The target is a bacterial endonuclease: MYFVYILRSRKDNNVYIGITSDIERRLKQHNSGKNLSTKYRTPFDLIYSEKTENRVDARNREKYFKSGVGREWIRDNMRP

The starting binder is a nanobody, numbered sequentially along its chain rather than by an antibody scheme: QVQLQESGGGVVGPGGSLRLACAFSGRDFSDYDMAWFRQTPGEERDFVAAISSKDGASSYGDFVEGRFTITRDNAKNTVNLQMNFLKPEDTADYYCAAFRSRSYDTTVIYWGQGTQVTVSS

Predicted starting complex, target first:
Amino acid sequence: MYFVYILRSRKDNNVYIGITSDIERRLKQHNSGKNLSTKYRTPFDLIYSEKTENRVDARNREKYFKSGVGREWIRDNMRP
Amino acid sequence: QVQLQESGGGVVGPGGSLRLACAFSGRDFSDYDMAWFRQTPGEERDFVAAISSKDGASSYGDFVEGRFTITRDNAKNTVNLQMNFLKPEDTADYYCAAFRSRSYDTTVIYWGQGTQVTVSS
């Protein structure tokens, strides 16, 4: 069981999109400053997650959310 | 259930053009965002293009560099990918994908069987 999740940085107000099998653990990792891609953008709030059947689907859903159409979906379905 | 069937793949020389088509059936096409992905053996699928069911807005992977255009035809339940200025690096299996525009539970991605595009030198 996998999840696609979306975080919003309180520092820059932009999103970070990722996949994980354990959202709580992964959010804690991001906010602890240990992740090189996000350490200068902490703290983060979890603003969206969705369950997918497997990691492959989660990965491809992540790629969609990173696209322009996906960013529009995020903006339309989530409030700042 | 949603079924997707790709067509239009083939062999072209560098600089050539191809038009891929994807036929959608089984559900209401207007409820689905559509996308194209591509894959070479042993690698993950790469995002190529997406088109929104809501307003027809489109987006593209960086490697597309303005060479491809995605369109949808709601009367024919098809999505197309016009590919111009093809390069050997564009050689891959191309897959049509469908996502529900709104998620109510577990998200399921519907995939076609793929169509091969080969750009030979």
């Amino acid at each position: 069981m996998y999840f696609v999740y979306i975080l919003r940085s309180r520092k820059d107000n932009n999103v970070y999109i990722g996949i994980t099998s354990d959202i709580e653990r992964r959010l804690k990792q991001h906010n602890s400053g240990k992740n090189l891609s996000t350490k200068y953008r902490t703290p983060f709030d979890l603003i969206y997650s969705e369950k997918t059947e497997n990691r492959v689907d989660a990965r491809n859903r992540e790629k969609y959310f990173k696209s322009g159409v996906g960013r529009e979906w995020i903006r339309d379905n989530m409030r700042p | 259930q949603v079924q997707l069937q790709e067509s239009g793949g083939g062999v072209v020389g560098p600089g050539g053009s191809l038009r891929l088509a994807c036929a959608f059936s089984g559900r209401d096409f207007s409820d689905y965002d559509m996308a194209w992905f591509r894959q070479t053996p042993g690698e993950e699928r790469d995002f190529v293009a997406a088109i929104s069911s809501k307003d027809g807005a489109s987006s593209y992977g960086d490697f597309v560099e303005g060479r491809f255009t995605i369109t949808r035809d709601n009367a024919k339940n098809t999505v197309n990918l016009q590919m111009n200025f093809l390069k050997p690096e564009d050689t891959a299996d191309y897959y049509c994908a469908a996502f529900r525009s709104r998620s109510y539970d577990t998200t399921v991605i519907y995939w076609g069987q793929g169509t091969q595009v080969t750009v030979s030198s």

All structures and binding outcomes here are computed predictions, not measurements.

## Variant 1: D105G and I109K

Both swaps fall in the binder's CDR3 loop, where D105 grazes target K51 and I109 packs against target D57, N60 and R61. Taken as a whole, the variant is predicted to bind less tightly than the reference, which at this point is the starting design.

No reliable bound structure emerges. Lysine may bring unwelcome positive charge near target R61, and glycine may loosen the loop, but the two effects cannot be separated. Neither swap is kept.

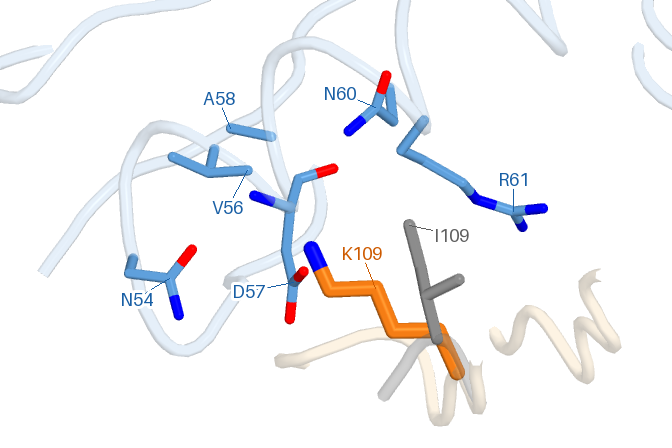
I109K laid onto the reference pose near target D57, N60 and R61, with the old side chain gray, the new one orange and target residues blue. Dashes in these pictures mark polar contacts in a single prediction; the description keeps to bonds found in a majority of the models.

## Variant 2: A50M and I109H

In CDR2, the binder's small A50 rests against target Y64 and V69, while I109 again starts from its place on target D57, N60 and R61. The pair seems to hurt predicted binding.

The model cannot place this binder with confidence. Methionine may crowd a space suited to alanine, or histidine may fit poorly where a branched hydrocarbon sat. Both swaps are dropped.

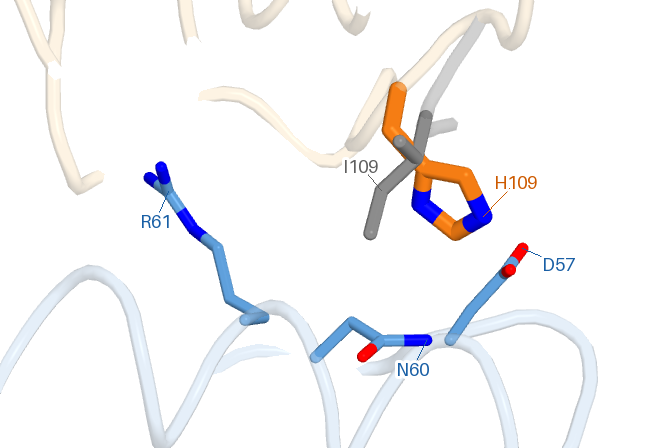
I109H laid onto the reference pose beside target D57, N60 and R61.

## Variant 3: V108G

Binder V108, in CDR3, only brushes target E53. Benchmarked against the reference, V108G ranks about equally for predicted binding.

The glycine lies lightly against target E50. Binder A50 loses its packing on target Y64, and binder T106 its packing on target T52 and E53. These contacts and the valine side chain appear to contribute little. The reference is unchanged.

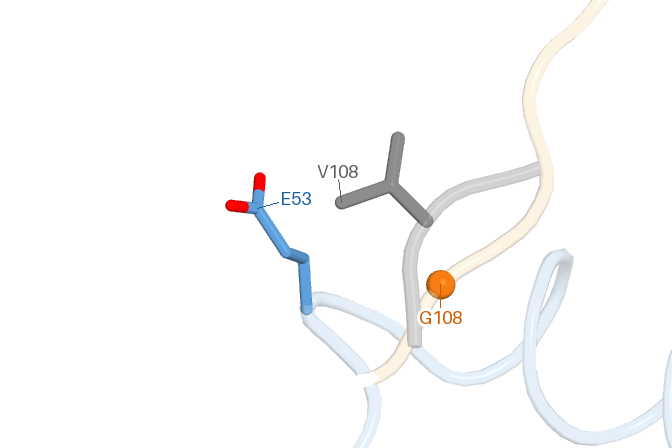
V108G beside target E53.

## Variant 4: S103P

The binder's S103, in CDR3, makes only glancing contact with target Y48 and E50. On its own, S103P is expected to bind more tightly than the reference.

The proline packs against target Y48, W73 and N77. Farther along the loop, binder D105 gains a backbone-to-backbone hydrogen bond with target K51, while binder T106 leaves target T52 and E53. Proline's nonpolar ring suits aromatic neighbors, and its restricted backbone probably helps hold the loop against the target strand. This variant becomes the reference.

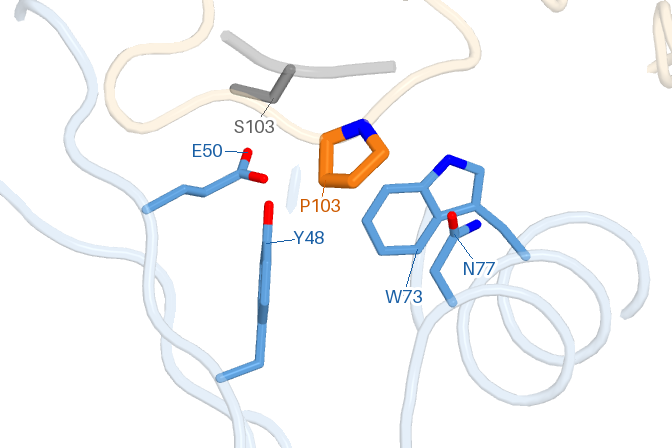
S103P among target Y48, E50, W73 and N77.

## Variant 5: F99I

Binder F99, near the start of CDR3, lays its ring against R61 and Y64 of a target helix. The swap seems to hurt predicted binding severely.

The complex has no dependable modelled arrangement. Isoleucine is also hydrophobic, so the likely loss is one of shape: a broad aromatic ring can lie against arginine and tyrosine as a shorter, branched chain cannot. F99 stays.

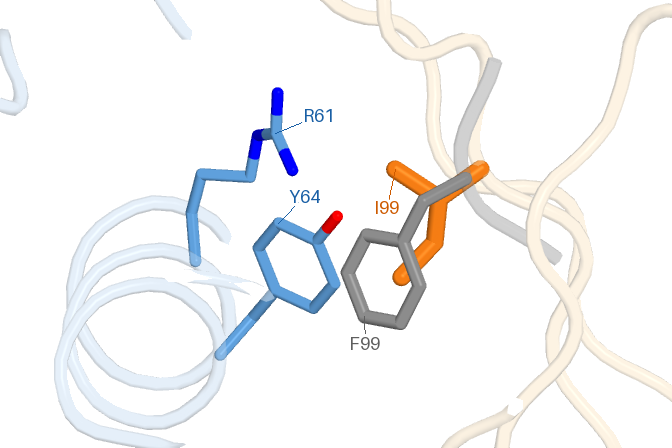
F99I beside target R61 and Y64.

## Variant 6: P103Q

This swap replaces the binder proline that packs on target Y48, W73 and N77. Against the reference, P103Q ranks lower for predicted binding.

The glutamine finds no lasting partner. Binder D105 trades its backbone hydrogen bond with target K51 for a salt bridge to the same residue, and binder T106 returns to target T52 and E53. The loop thus partly resumes its earlier arrangement, suggesting that proline's packing and the backbone pairing are worth more than these substitutes. P103 stays.

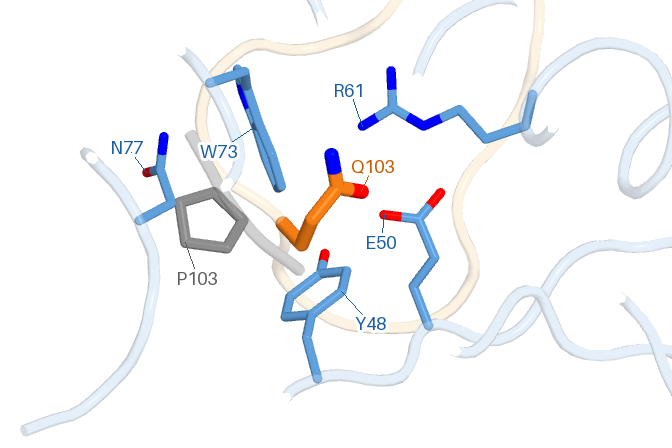
P103Q with target Y48, E50, R61, W73 and N77.

## Variant 7: F99K

Lysine takes the place of the binder ring that rests on target R61 and Y64. Taken alone, F99K is predicted to bind far less tightly than the reference.

No convincing complex forms in the model. Like isoleucine, lysine lacks a flat aromatic face, and its positive charge may also repel target R61. The swap is discarded.

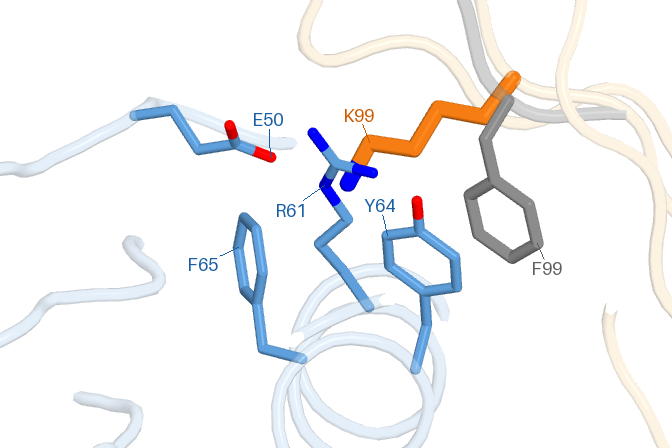
F99K laid onto the reference pose near target E50, R61, Y64 and F65.

## Variant 8: S52N and F99T

Binder S52, in CDR2, skims target V69, and binder F99 packs on target R61 and Y64. Together the swaps appear to do heavy damage to predicted binding.

The binder's placement is again uncertain. Small, polar threonine fits the pattern of non-aromatic replacements for F99, but the share due to S52N is unknown. Neither is carried forward.

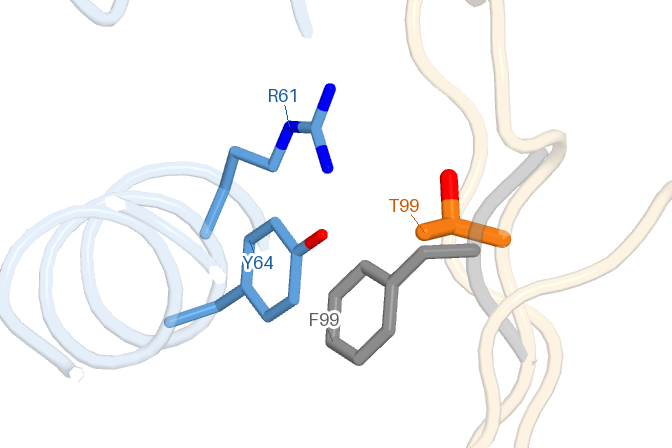
F99T laid onto the reference pose beside target R61 and Y64.

## Variant 9: S52E

Here binder S52, with its light touch on target V69, changes by itself. Compared with the reference, S52E ranks far lower for predicted binding.

There is no trustworthy structure to inspect. The position lies near target V69, E72 and W73, so a longer, acidic side chain plausibly meets both crowding and repulsion from E72. A residue that makes little contact can still be hard to replace. S52 stays.

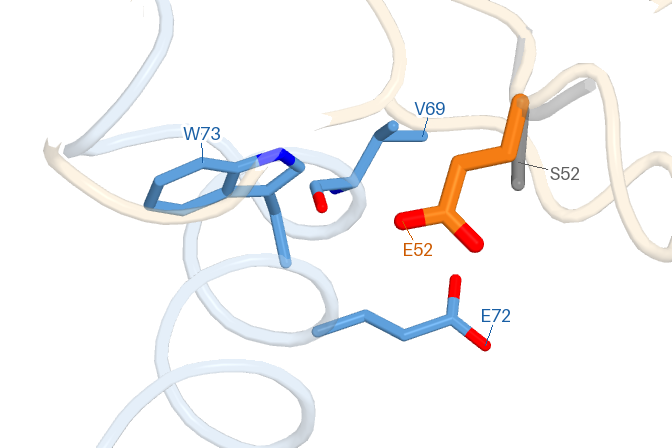
S52E laid onto the reference pose near target V69, E72 and W73.

## Variant 10: R100D

Binder R100, in CDR3, makes only marginal contact with target W73, and the swap reverses its charge. By itself, R100D is expected to bind much less tightly than the reference.

The model settles on no clear binding mode, and the arginine's faint contact does not explain so large a drop. Aspartate may disturb the shape of the loop next to binder F99. It is not adopted.

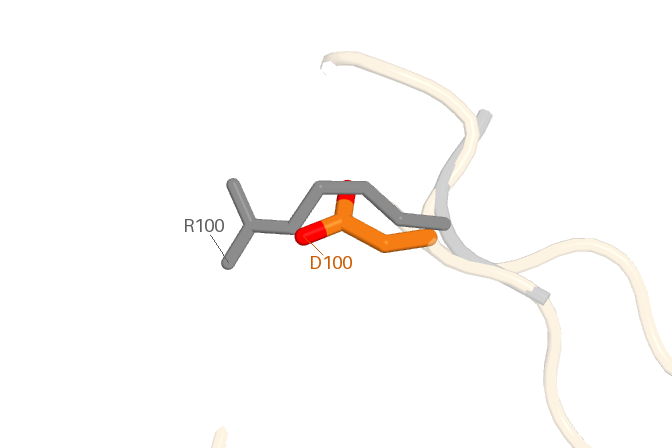
R100D laid onto the reference pose, with no target residue close enough to be drawn.

## Variant 11: D55S

In CDR2, binder D55 sits close to target E72, which is also negatively charged. The swap seems to help predicted binding.

The serine forms a hydrogen bond with target E72, although binder S59 loses one to the backbone of target G68. The likely benefit is that a small, neutral donor turns repulsion into attraction. D55S joins S103P in the reference.

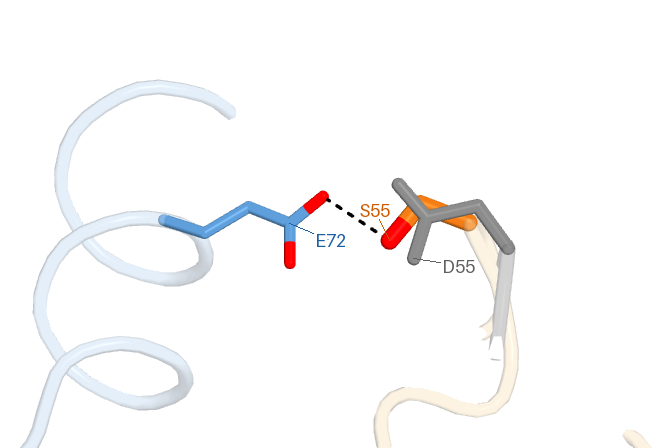
D55S beside target E72.

## Variant 12: T106A

Binder T106, in CDR3, packs against target K51. Benchmarked against the reference, T106A ranks about level for predicted binding.

Alanine packs on the same lysine, so threonine's hydroxyl and extra methyl group seem unnecessary for this contact. With no gain, the reference keeps T106.

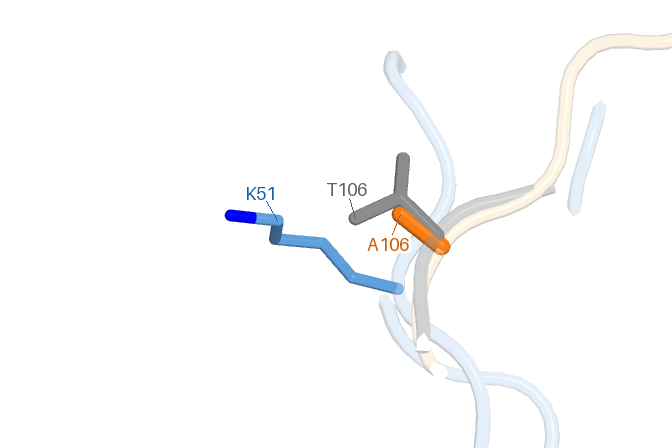
T106A beside target K51.

## Variant 13: K54R and R100P

Binder K54, in CDR2, forms a salt bridge with target D76, and binder R100 now grazes target R61 and W73. Taken together, the swaps are predicted to give tighter binding than the reference.

R54 preserves the salt bridge. The backbone of P100 accepts hydrogen bonds from target R61 and W73, and binder F99 extends its packing to target N60. Proline may fix the loop in a shape that presents its carbonyl well, which would mean that backbone geometry matters more here than positive charge. Neither swap is tested alone, so the credit belongs to the pair, and both enter the reference.

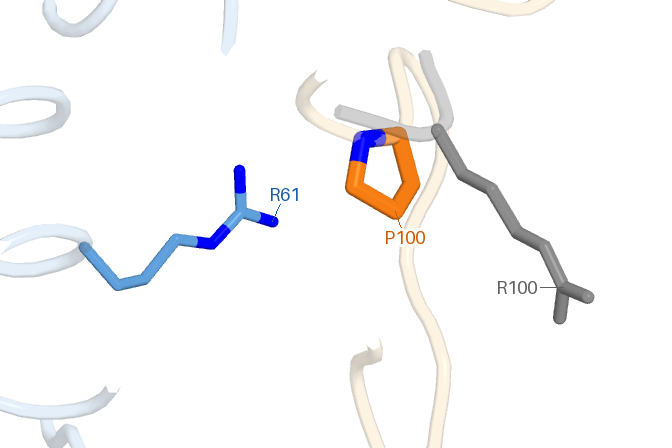
R100P beside target R61.

## Variant 14: V108G

In the current reference, binder V108 has no persistent contact with the target. Its replacement by glycine seems neutral for predicted binding.

Glycine makes no lasting contact either, but the loop's contacts shift. Binder Y104 takes over packing on target Y48 from binder P103, and the backbone hydrogen bonds from binder P100 to target W73 and from binder D105 to target K51 disappear. CDR3 apparently tolerates some rearrangement, though the contacts do not show why these losses cost so little. V108 stays.

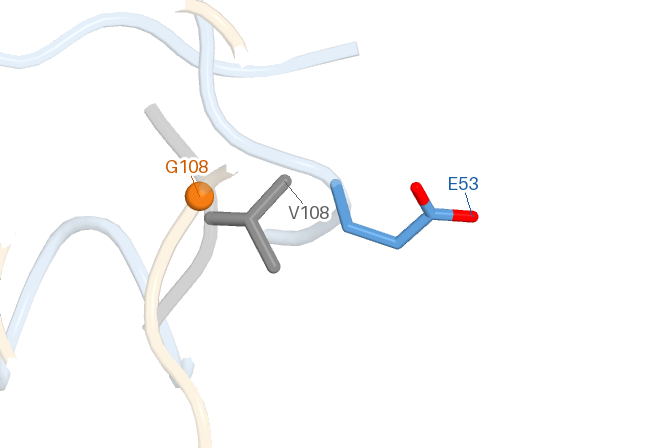
V108G in the updated reference, shown with target E53.

## Variant 15: F99I

Binder F99 now packs against target N60, R61 and Y64, in a loop carrying prolines at 100 and 103. Set against this reference, F99I ranks far lower for predicted binding.

This time the modelled complex shows what is missing: isoleucine reaches only target Y64. Binder D33 also loses its packing on target V69, and binder Y104 its backbone hydrogen bond to target Y48. The phenyl ring evidently spans the helix surface and may steady contacts around it. F99 is retained.

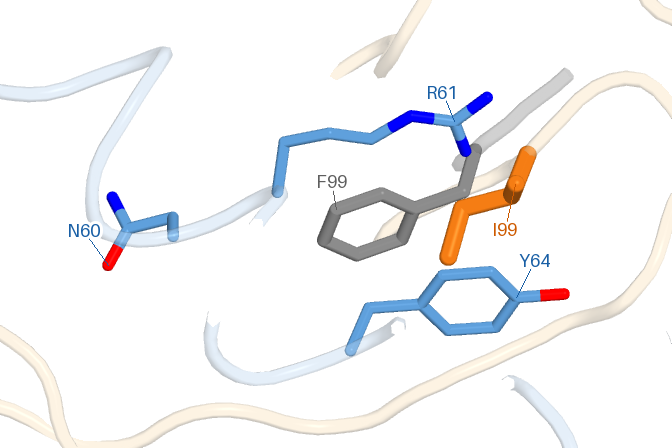
F99I with target N60, R61 and Y64.

## Variant 16: T107P

Binder T107, in CDR3, hydrogen-bonds to target E50, packs on target E50 and R61, and pairs its backbone with that of target K51. Taken alone, T107P is expected to bind less tightly than the reference.

Only the packing on E50 survives. Binder Y104 and D105 lose their backbone hydrogen bonds to target Y48 and K51, and binder F99 leaves target N60. Proline has neither a hydroxyl nor a backbone NH, so it probably interrupts the pairing along the target strand. Its rigidity is a poor exchange where the backbone needs to donate a hydrogen bond. T107 stays.

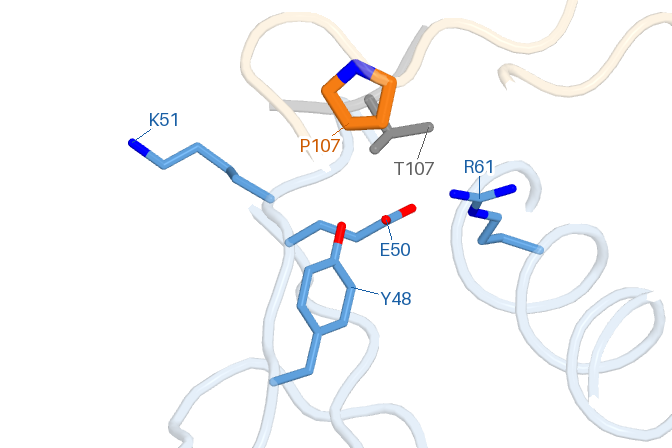
T107P with target Y48, E50, K51 and R61.

## Variant 17: F99I and S101A

Binder F99 covers target N60, R61 and Y64, while nearby S101 hydrogen-bonds through its backbone to target W73. The combination seems to weaken predicted binding sharply.

A101 keeps that bond, which needs no serine hydroxyl. I99 touches target R61 and Y64 but misses N60, binder D33 loses target V69, and binder P100 loses its bond to target W73. F99I alone already produces a large drop, so it is the probable cause, and S101A does not rescue it. Both are dropped.

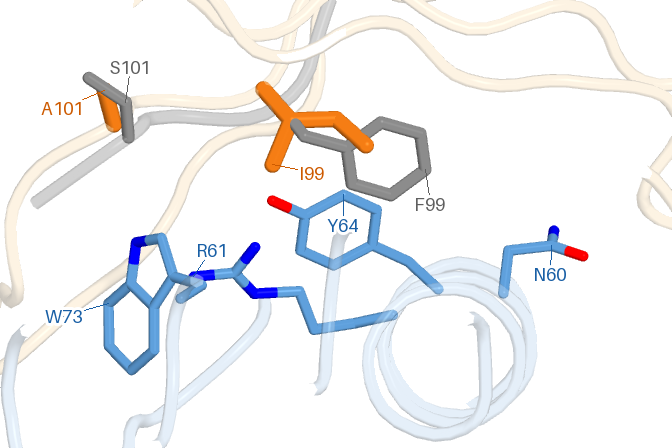
F99I and S101A with target N60, R61, Y64 and W73.

## Variant 18: D33Q and F99Y

In CDR1, binder D33 hydrogen-bonds to target Y64 and packs on Y64 and V69. Binder F99 lies on target N60, R61 and Y64. Benchmarked against the reference, the variant ranks far lower for predicted binding.

Q33 holds target Y64 but loses V69, and Y99 holds target R61 and Y64 but loses N60. Binder P100 no longer bonds to target W73, and binder T107 leaves target R61. A new salt bridge from binder E44 to target R55 and renewed packing of binder A50 on target Y64 do not compensate. Tyrosine's hydroxyl may fit badly despite the conserved ring, but the longer glutamine could equally be responsible. Neither swap is kept.

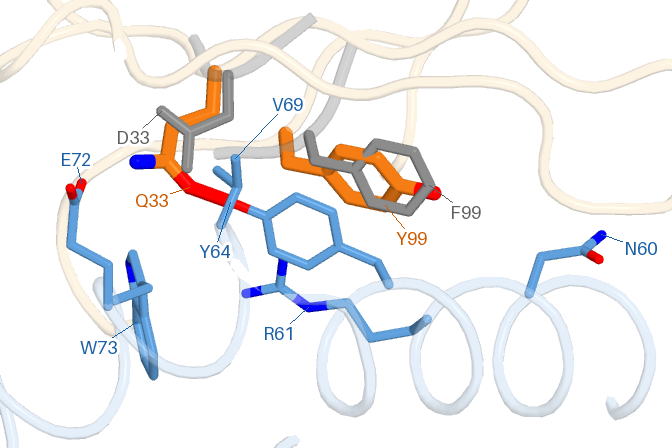
D33Q and F99Y with target N60, R61, Y64, V69, E72 and W73.

## Variant 19: A57R

Binder A57, in CDR2, lies in light contact with target V69 and E72. On its own, A57R is predicted to bind about as tightly as the reference.

The arginine ends up near the like charge of target R75, with no salt bridge to target E72. A flexible side chain at the rim can perhaps absorb this mismatch, but it adds nothing. A57 stays.

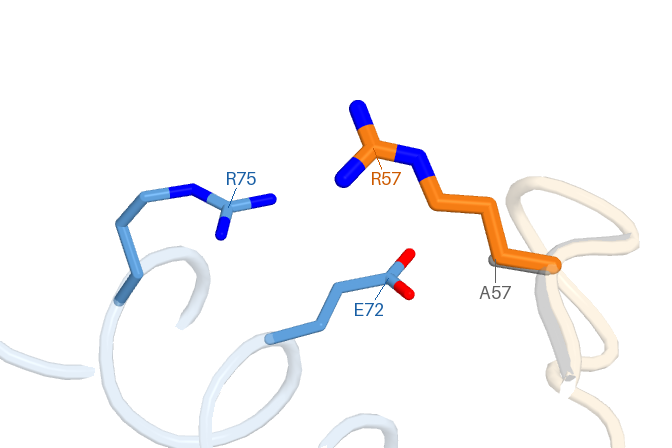
A57R near target E72 and R75.

## The final design

The best design carries K54R, D55S, R100P and S103P. It ranks far above the starting nanobody for predicted binding, and its interface is modelled with confidence.

Its sequence is: QVQLQESGGGVVGPGGSLRLACAFSGRDFSDYDMAWFRQTPGEERDFVAAISSRSGASSYGDFVEGRFTITRDNAKNTVNLQMNFLKPEDTADYYCAAFPSRPYDTTVIYWGQGTQVTVSS

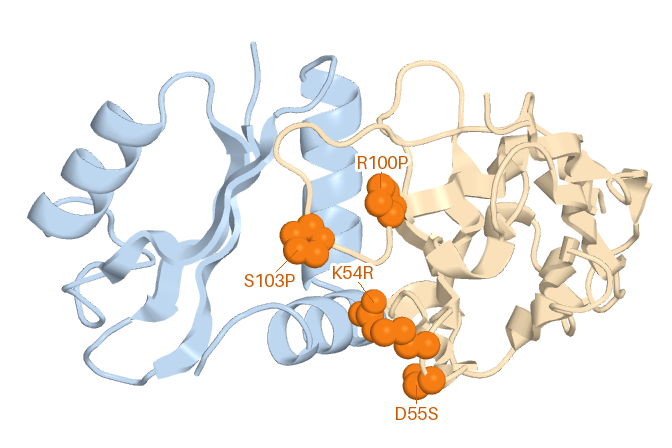
The final complex, with the target pale blue, the binder pale orange and the side chains that differ from the start shown as orange spheres.

## What this target wants

The predictions favor phenylalanine at binder position 99, spread across target N60, R61 and Y64. Every variant that replaces it fares far worse, even with hydrophobic isoleucine. Around it, the modelled interface rests on binder D33 against target Y64, I109 against target D57 and R61, and the framework residues F37, E44 and W111 along the same target helix. I109 is worth preserving, although it changes only in combination with other swaps.

In CDR3, the predictions favor a shaped loop that can make backbone hydrogen bonds. Proline suits binder position 103, against target Y48 and W73, and works at 100 in company with R54. It is best avoided at 107, where threonine bonds to target E50 and pairs with target K51. Aspartate at 100 is also disfavored.

In CDR2, they favor small, neutral donors at binder positions 52 and 55, facing target E72, and a positive side chain at 54 for target D76. Acidic residues near E72 should be avoided. Binder positions 57, 106 and 108 tolerate the swaps tried, with no predicted gain.